# Minibinder mutations against a Chloroflexia SRPBCC domain protein

The target was an SRPBCC domain-containing protein from a Chloroflexia bacterium.

Target sequence: MIQTLTAEPGLSDEAIRKGSGKTWTEWVEILDVWGAAEKPHKDIAQYVCDLGVDGWWAQGVTVGYERIKGLRVHGQRRNGHFEGSASKTFAVPVERLFTAWTVEAERDRWLEPGTLTMGTAQGHRSARFDVAEEGGILALWFTDKGPGKSSVALQRDKLPSKVAADAFRENWKAHLTNLARHLRKATGTRGD

Starting binder sequence: SEEYKKFKKEQDDFLLEIANIGITQSLEEGLKEDDPKFLEKLKQYEELKKEFKEELKKKFPNE

Predicted structure:
């Protein structure tokens, strides 16, 4: 079978080989033989993990494969699996940012009560929330950016359309702005 | 044990979701694998993985 790379995977052959043990040509062949193009993203990523690849690089392989096969266009899955994401950096330590999300009484001060129901949280690094209105999981990743500085990245999958994914992004940019305002007041900055 | 397997799977699933966020956002921003921002996200992922591994050992020391 002749396989051609029709789009850029986003990571070099050198990087993916070092991280996963195989080149892009090798991964495309393996995944095509397995039928990956007909699978949900999560199943592809899990399959790559099952072959012995660490989760970070398994996602690198999966996203790059989807880009090569035309199954992903800048954060969008063609097969009706759209993802929405947002991120923001804040002038607080990561522990403080984490608390603003994971303590319900505090979260209610910057986000409409009932919007999210907390699932799990691990250290000051990550959390998962159930989204009330349309269901689904909101996955969060918190990053320590140095003294008094931190960021959160969030993602939701299984959105039904590009319009829904774009709306998710815009809504959460606004919510993250409200969070920044909440955190600024709590730190006692002038103008509170 | 079944509790161990369930706990480990939940950690592994969460790490895979976090990796999805990091990779997807990095590539959408056009970050190359040698970009300091990409490398910092990878470092934070590795630190989280280490924390989860230590938590697993603490909670299930005989597994």
């Amino acid at each position: 079978m002749i396989q051609t790379l029709t789009a850029e995977p986003g990571l070099s052959d050198e990087a993916i080989r070092k991280g996963s043990g195989k080149t892009w040509t090798e991964w495309v062949e393996i995944l095509d033989v397995w039928g990956a193009a007909e699978k949900p993203h999560k199943d592809i990523a899990q399959y790559v993990c099952d072959l012995g690849v660490d989760g970070w690089w398994a996602q690198g392989v999966t996203v790059g494969y989807e880009r090569i096969k035309g199954l992903r266009v800048h954060g969008q899955r063609r097969n009706g699996h759209f993802e929405g994401s947002a991120s923001k950096t804040f002038a607080v330590p990561v522990e403080r940012l984490f608390t603003a999300w994971t303590v319900e009484a505090e979260r209610d001060r910057w986000l409409e009560p009932g919007t999210l129901t907390m699932g799990t949280a691990q250290g000051h690094r990550s959390a998962r929330f159930d989204v009330a209105e349309e269901g689904g999981i909101l996955a969060l990743w918190f990053t320590d950016k140095g003294p008094g500085k931190s960021s959160v990245a969030l993602q939701r999958d299984k959105l039904p359309s590009k319009v829904a994914a774009d709306a998710f992004r815009e809504n959460w940019k606004a919510h993250l702005t409200n969070l920044a305002r909440h955190l600024r007041k709590a730190t006692g900055t002038r103008g509170d | 044990s079944e509790e161990y397997k369930k706990f480990k799977k939940e950690q592994d699933d969460f790490l895979l979701e976090i990796a999805n966020i990091g990779i997807t956002q990095s590539l959408e921003e056009g970050l190359k694998e040698d970009d300091p921002k990409f490398l910092e996200k990878l470092k934070q992922y590795e630190e989280l993985k280490k924390e989860f591994k230590e938590e697993l050992k603490k909670k299930f020391p005989n597994e």

All structures and binding outcomes here were computed predictions, and none was measured.

## Round 1: K49R

Predicted affinity after K49R was essentially unchanged. In the binder's second helix, lysine and arginine both formed a salt bridge with target D54, so either positive side chain seemed to serve. The starting design remained the baseline.

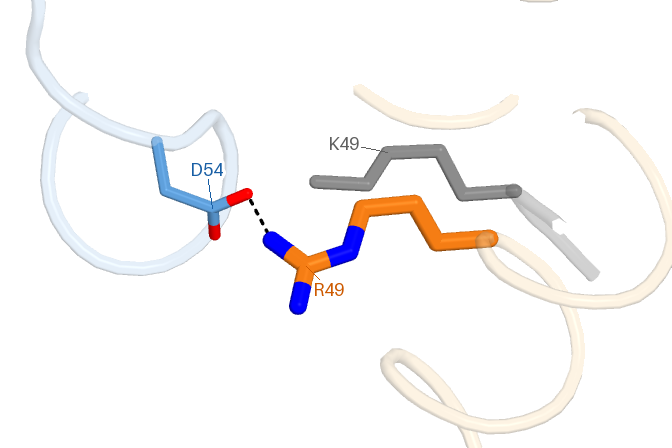
K49R beside target D54, with the old side chain in gray, the new one in orange and target residues in blue. In every panel, a dashed line is a polar contact in that particular model; a bond that most other predictions lack is treated as absent in the text.

## Round 2: I18L

I18L produced tighter modelled binding. Both residues, in the binder's first helix, lay against target S126 and W141. Elsewhere, binder Y45 lost its contact with target D54 and its hydrogen bond to the target W56 backbone. Leucine branches farther from the backbone and suits helices better, which may have helped, but the contacts did not explain the gain. I18L entered the baseline.

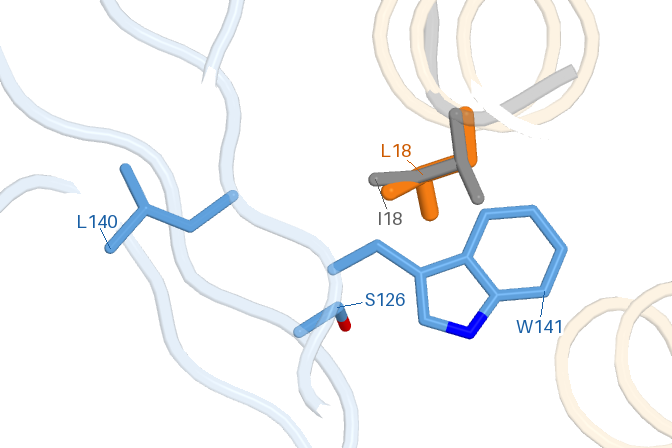
I18L with target S126, L140 and W141.

## Round 3: E51D

E51D had no clear effect on predicted binding. The shorter acid in the second helix preserved the salt bridge with target R125, suggesting that charge mattered more than reach. Binder E17 lost its salt bridge with target R128 at no evident cost. E51 was retained.

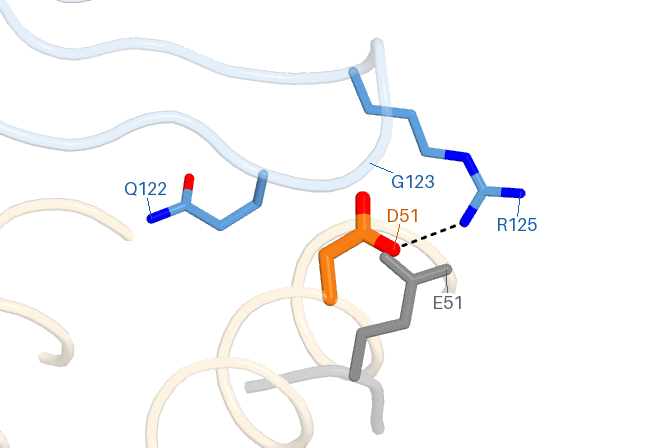
E51D with target Q122, G123 and R125.

## Round 4: I21R

Against the baseline, I21R was predicted to lose on binding. In the first helix, isoleucine had rested on target A139, W141 and Q155. Arginine instead touched target E83 and formed a salt bridge with D157. The binder shifted, and its F14 left target S126, A127 and R128. The new charge pair apparently could not replace the nonpolar packing, and I21 stayed.

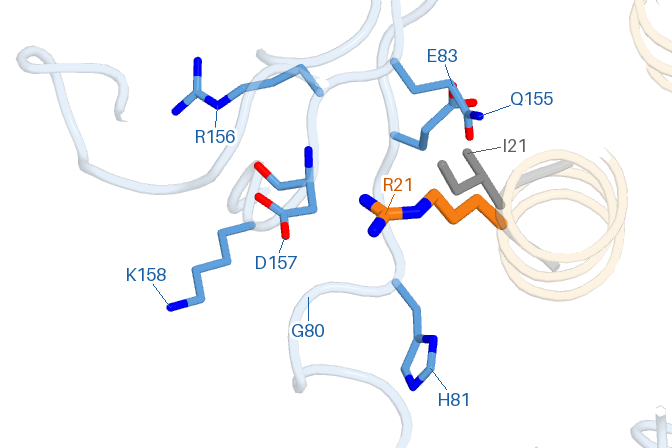
I21R near target E83, Q155 and D157, with the old binder overlaid on the new pose.

## Round 5: N20E

Computed affinity after N20E stayed about level. This first-helix asparagine had touched target H41 and Q59 and hydrogen-bonded to Q155. Glutamate kept these contacts and added a hydrogen bond to H41, but brought a negative charge close to target E83. Attraction and repulsion may have cancelled. The baseline kept N20.

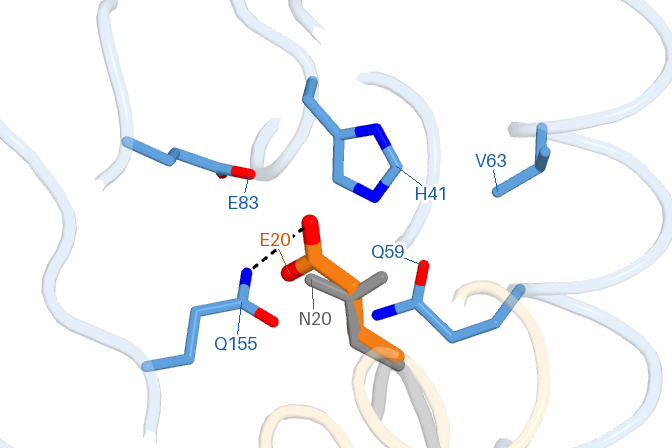
N20E with target H41, Q59, E83 and Q155.

## Round 6: Y45V

Y45V yielded weaker predicted binding. Valine still touched target W56 from the second helix, but binder F14 lost target A127 and binder I21 lost target W141. A small branched side chain probably covered the tryptophan less well than an aromatic ring and supported the surrounding interface less firmly. The mutation was dropped.

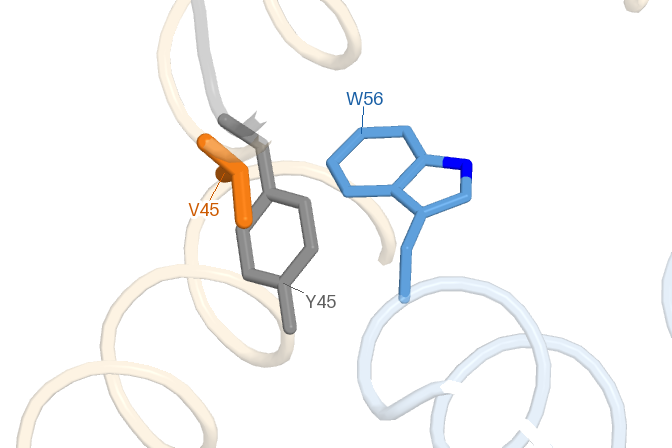
Y45V beside target W56, with the old binder overlaid on the new pose.

## Round 7: L48E

L48E was unfavorable for modelled binding. The second-helix leucine had lain against target R125, whose long side chain offers nonpolar surface as well as charge. Glutamate did not pair with that arginine, forming a salt bridge with target K145 instead. This seemed a poor exchange for the leucine's packing, and L48 stayed.

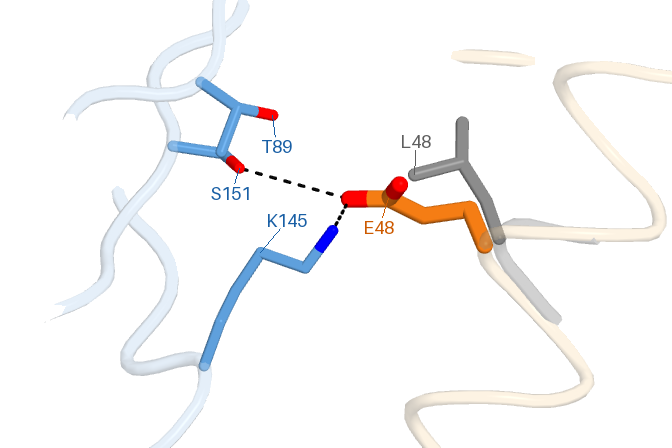
L48E with target T89, K145 and S151, with the old binder overlaid on the new pose.

## Round 8: L18F

L18F was expected to bind less well than the baseline. Leucine had fitted against target S126 and W141, whereas phenylalanine found no stable partner. The binder moved, and its I21 lost target A139. Since isoleucine and leucine had both made contact here, the rigid ring was probably too bulky. L18 was kept.

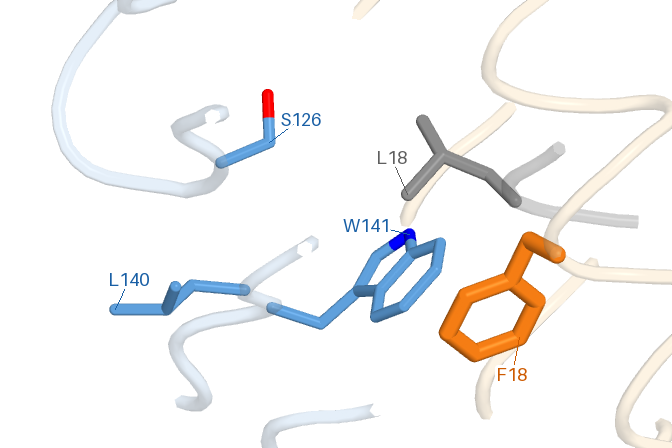
L18F with target S126, L140 and W141.

## Round 9: Q44L

Predicted affinity fell after Q44L. Glutamine in the second helix had touched target W141, but leucine made no lasting contact with the target. Binder F14 also lost target A127 and R128, and binder I21 lost W141. The position may need glutamine's reach or polar tip, and Q44 remained.

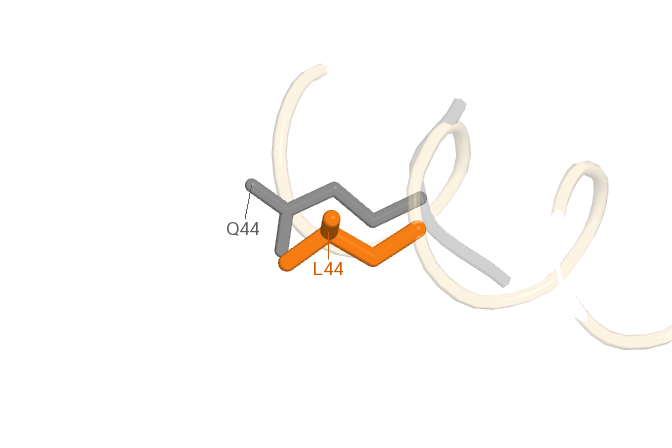
Q44L with the old binder overlaid on the new pose and no target residue near enough to draw.

## Round 10: L48A

L48A resulted in weaker computed binding. Alanine gave up leucine's contact with target R125 and only grazed T143, while the binder shifted and its F14 left target A127 and R128. Together with L48E, this suggested a need for both size and nonpolar character here. The baseline did not change.

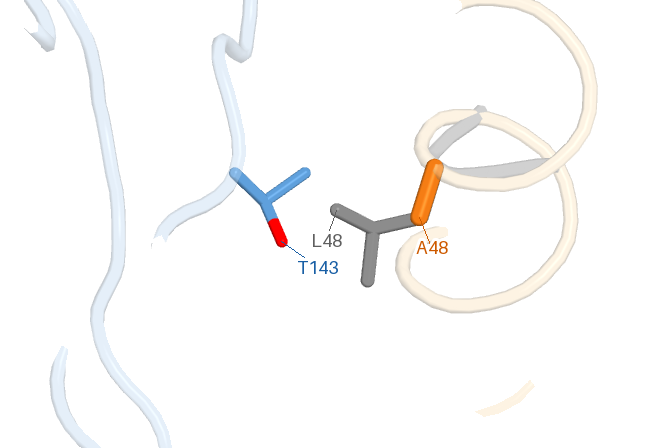
L48A near target T143, with the old binder overlaid on the new pose.

## Round 11: Q25M

Q25M was predicted to be unfavorable for binding. The first-helix glutamine had only brushed target S87 and A153, and methionine only brushed E83. Even so, the binder moved and its F14 came away from target S126, A127 and R128. The faint contacts at position 25 did not explain this rearrangement. Q25 was retained.

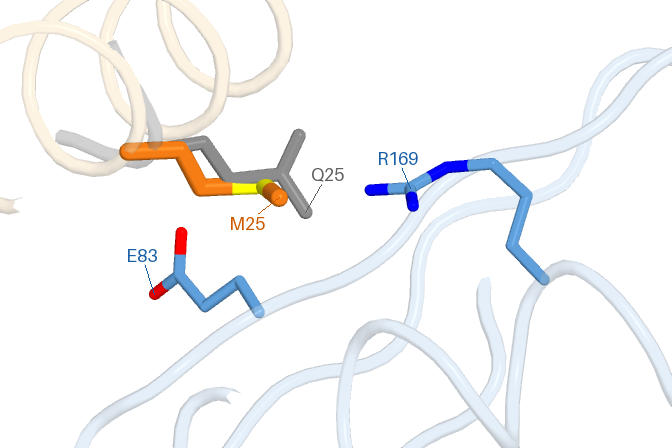
Q25M with target E83 and R169, with the old binder overlaid on the new pose.

## Round 12: F38L

F38L trailed the baseline in modelled binding. From the second helix, phenylalanine had spanned target L11, W56 and W57, while leucine reached only W56. This hydrophobic patch appeared to need the broader ring. Binder Y45 regained its hydrogen bonds to target D54 and the W56 backbone, but that did not offset the loss. F38 stayed.

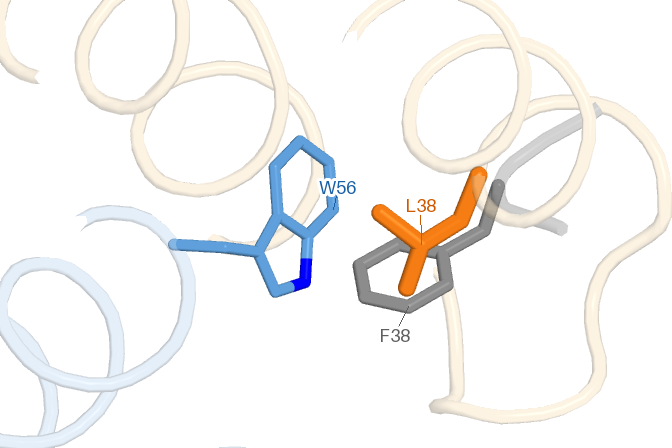
F38L beside target W56, with the old binder overlaid on the new pose.

## Round 13: L16E

Expected affinity dropped after L16E. The first-helix leucine had nestled against target A45, C49, G55 and Q59, with a backbone hydrogen bond to Q59. Glutamate traded all this for a salt bridge with target K42, and binder L18 and I21 lost some packing too. The largely nonpolar site was probably a poor home for a charge. The mutation was discarded.

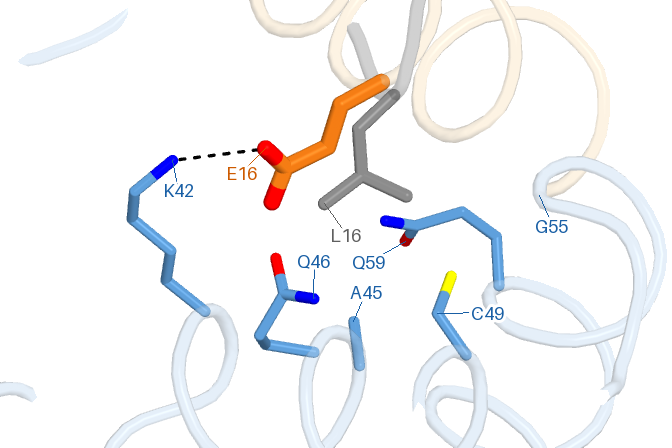
L16E with target K42, A45, C49, G55 and Q59.

## Round 14: E17I

E17I gave tighter predicted binding. The first-helix glutamate had formed a salt bridge with target R128, whereas isoleucine settled against target I137, A139, Q155 and D157. Binder F14 gained target A139 while losing S126, binder K41 reached target W141, and binder Q44 hydrogen-bonded to the target R125 backbone. Covering the nonpolar surface around I137 and A139 was apparently worth more than the charge pair. The baseline became I18L/E17I.

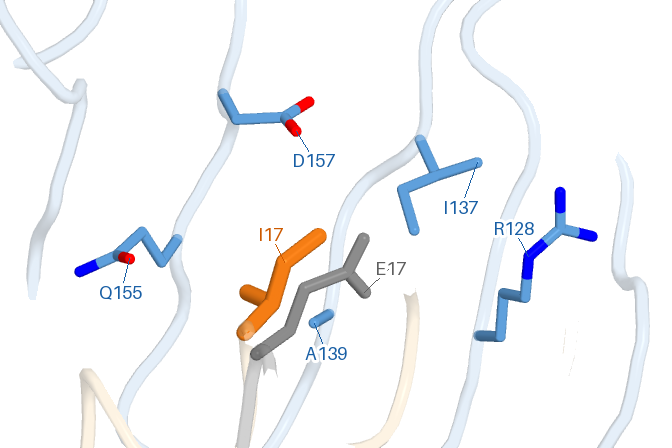
E17I with target R128, I137, A139, Q155 and D157.

## Round 15: K41M

K41M was roughly neutral for computed binding. Lysine and methionine both leaned on target W141 from the second helix, suggesting that the contact relied on a long flexible chain more than on charge. K41 remained in the baseline.

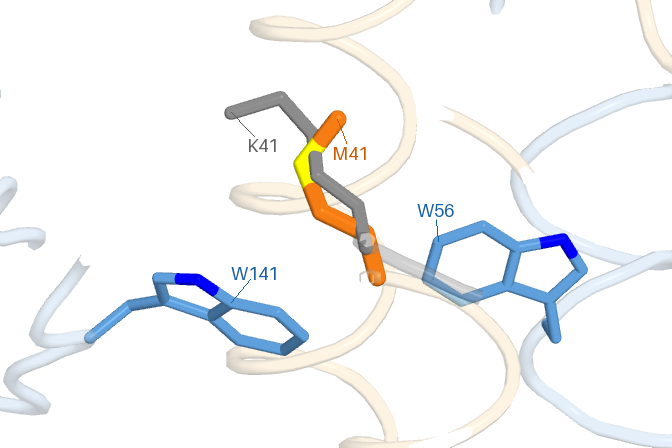
K41M with target W56 and W141.

## Round 16: T24L

Against the baseline, T24L was a predicted tie on binding. The first-helix threonine had skimmed target V63, R72 and G75. Leucine made firmer contact with V63, and binder N20 gained a hydrogen bond to target H41, but these additions seemed too minor to matter. T24 was kept.

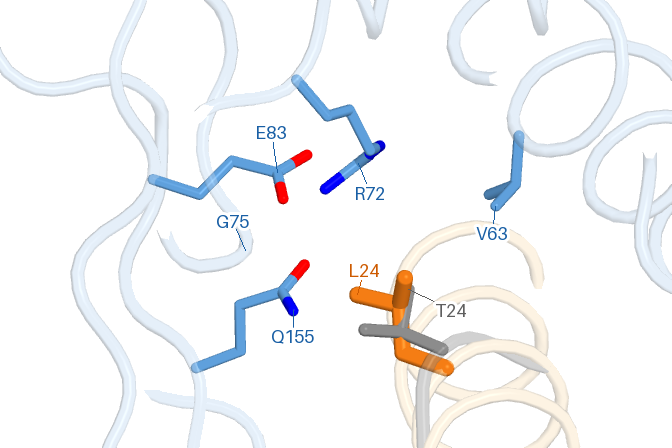
T24L with target V63, R72 and G75.

## Round 17: Q25L

Modelled affinity after Q25L was about the same. Glutamine had only brushed target A153, while leucine rested on both A153 and W141 without clear benefit. Methionine had fared worse here, though on an earlier baseline, so neither nonpolar replacement offered an advantage. Q25 stayed.

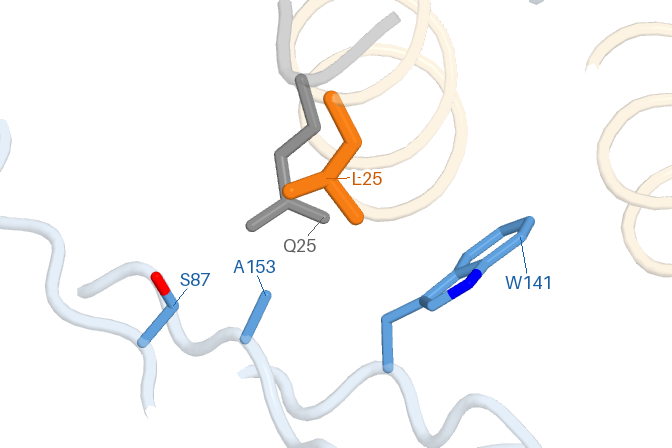
Q25L with target S87, W141 and A153.

## The final design

The best design carried I18L/E17I. It was predicted to bind far better than the starting design, and its interface was modelled with confidence.

Final binder sequence: SEEYKKFKKEQDDFLLILANIGITQSLEEGLKEDDPKFLEKLKQYEELKKEFKEELKKKFPNE

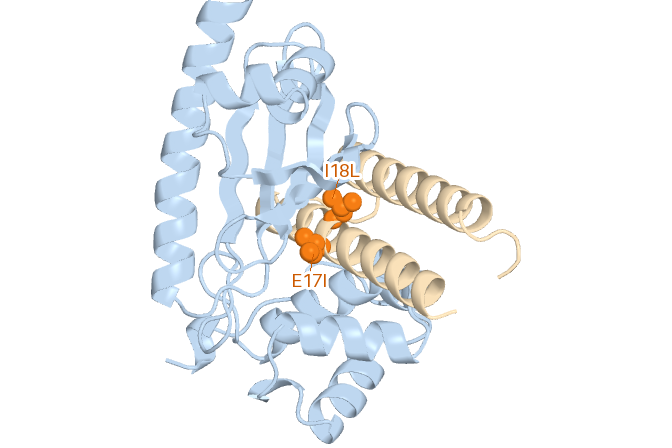
The final complex, with the target in pale blue, the binder in pale orange and the mutated side chains I17 and L18 as orange spheres.

## What this target wants from a binder

The predictions favored nonpolar coverage of two target regions. On the strands around target I137, A139 and W141, they favored medium-sized aliphatic side chains at binder positions 17, 18 and 21, specifically isoleucine, leucine and isoleucine. On the helical region around target W56, they favored binder L16 and the aromatic F38 and Y45. Binder F14 on the strands and A19, I23, L27 and L42 on the helical side also contributed contacts, but were never varied.

Near target R125, the predictions favored leucine at binder position 48 and glutamine over leucine at 44. The charge pairs tolerated conservative swaps, with lysine or arginine at binder 49 facing target D54, and glutamate or aspartate at binder 51 facing target R125. The substitutions at binder 20, 24 and 41 made little difference.

The predictions argued against trading packed nonpolar residues for charged ones at binder 16, 21 and 48, even though each trade created a salt bridge. They also disfavored smaller side chains at 38, 45 and 48, phenylalanine at 18 and methionine at 25.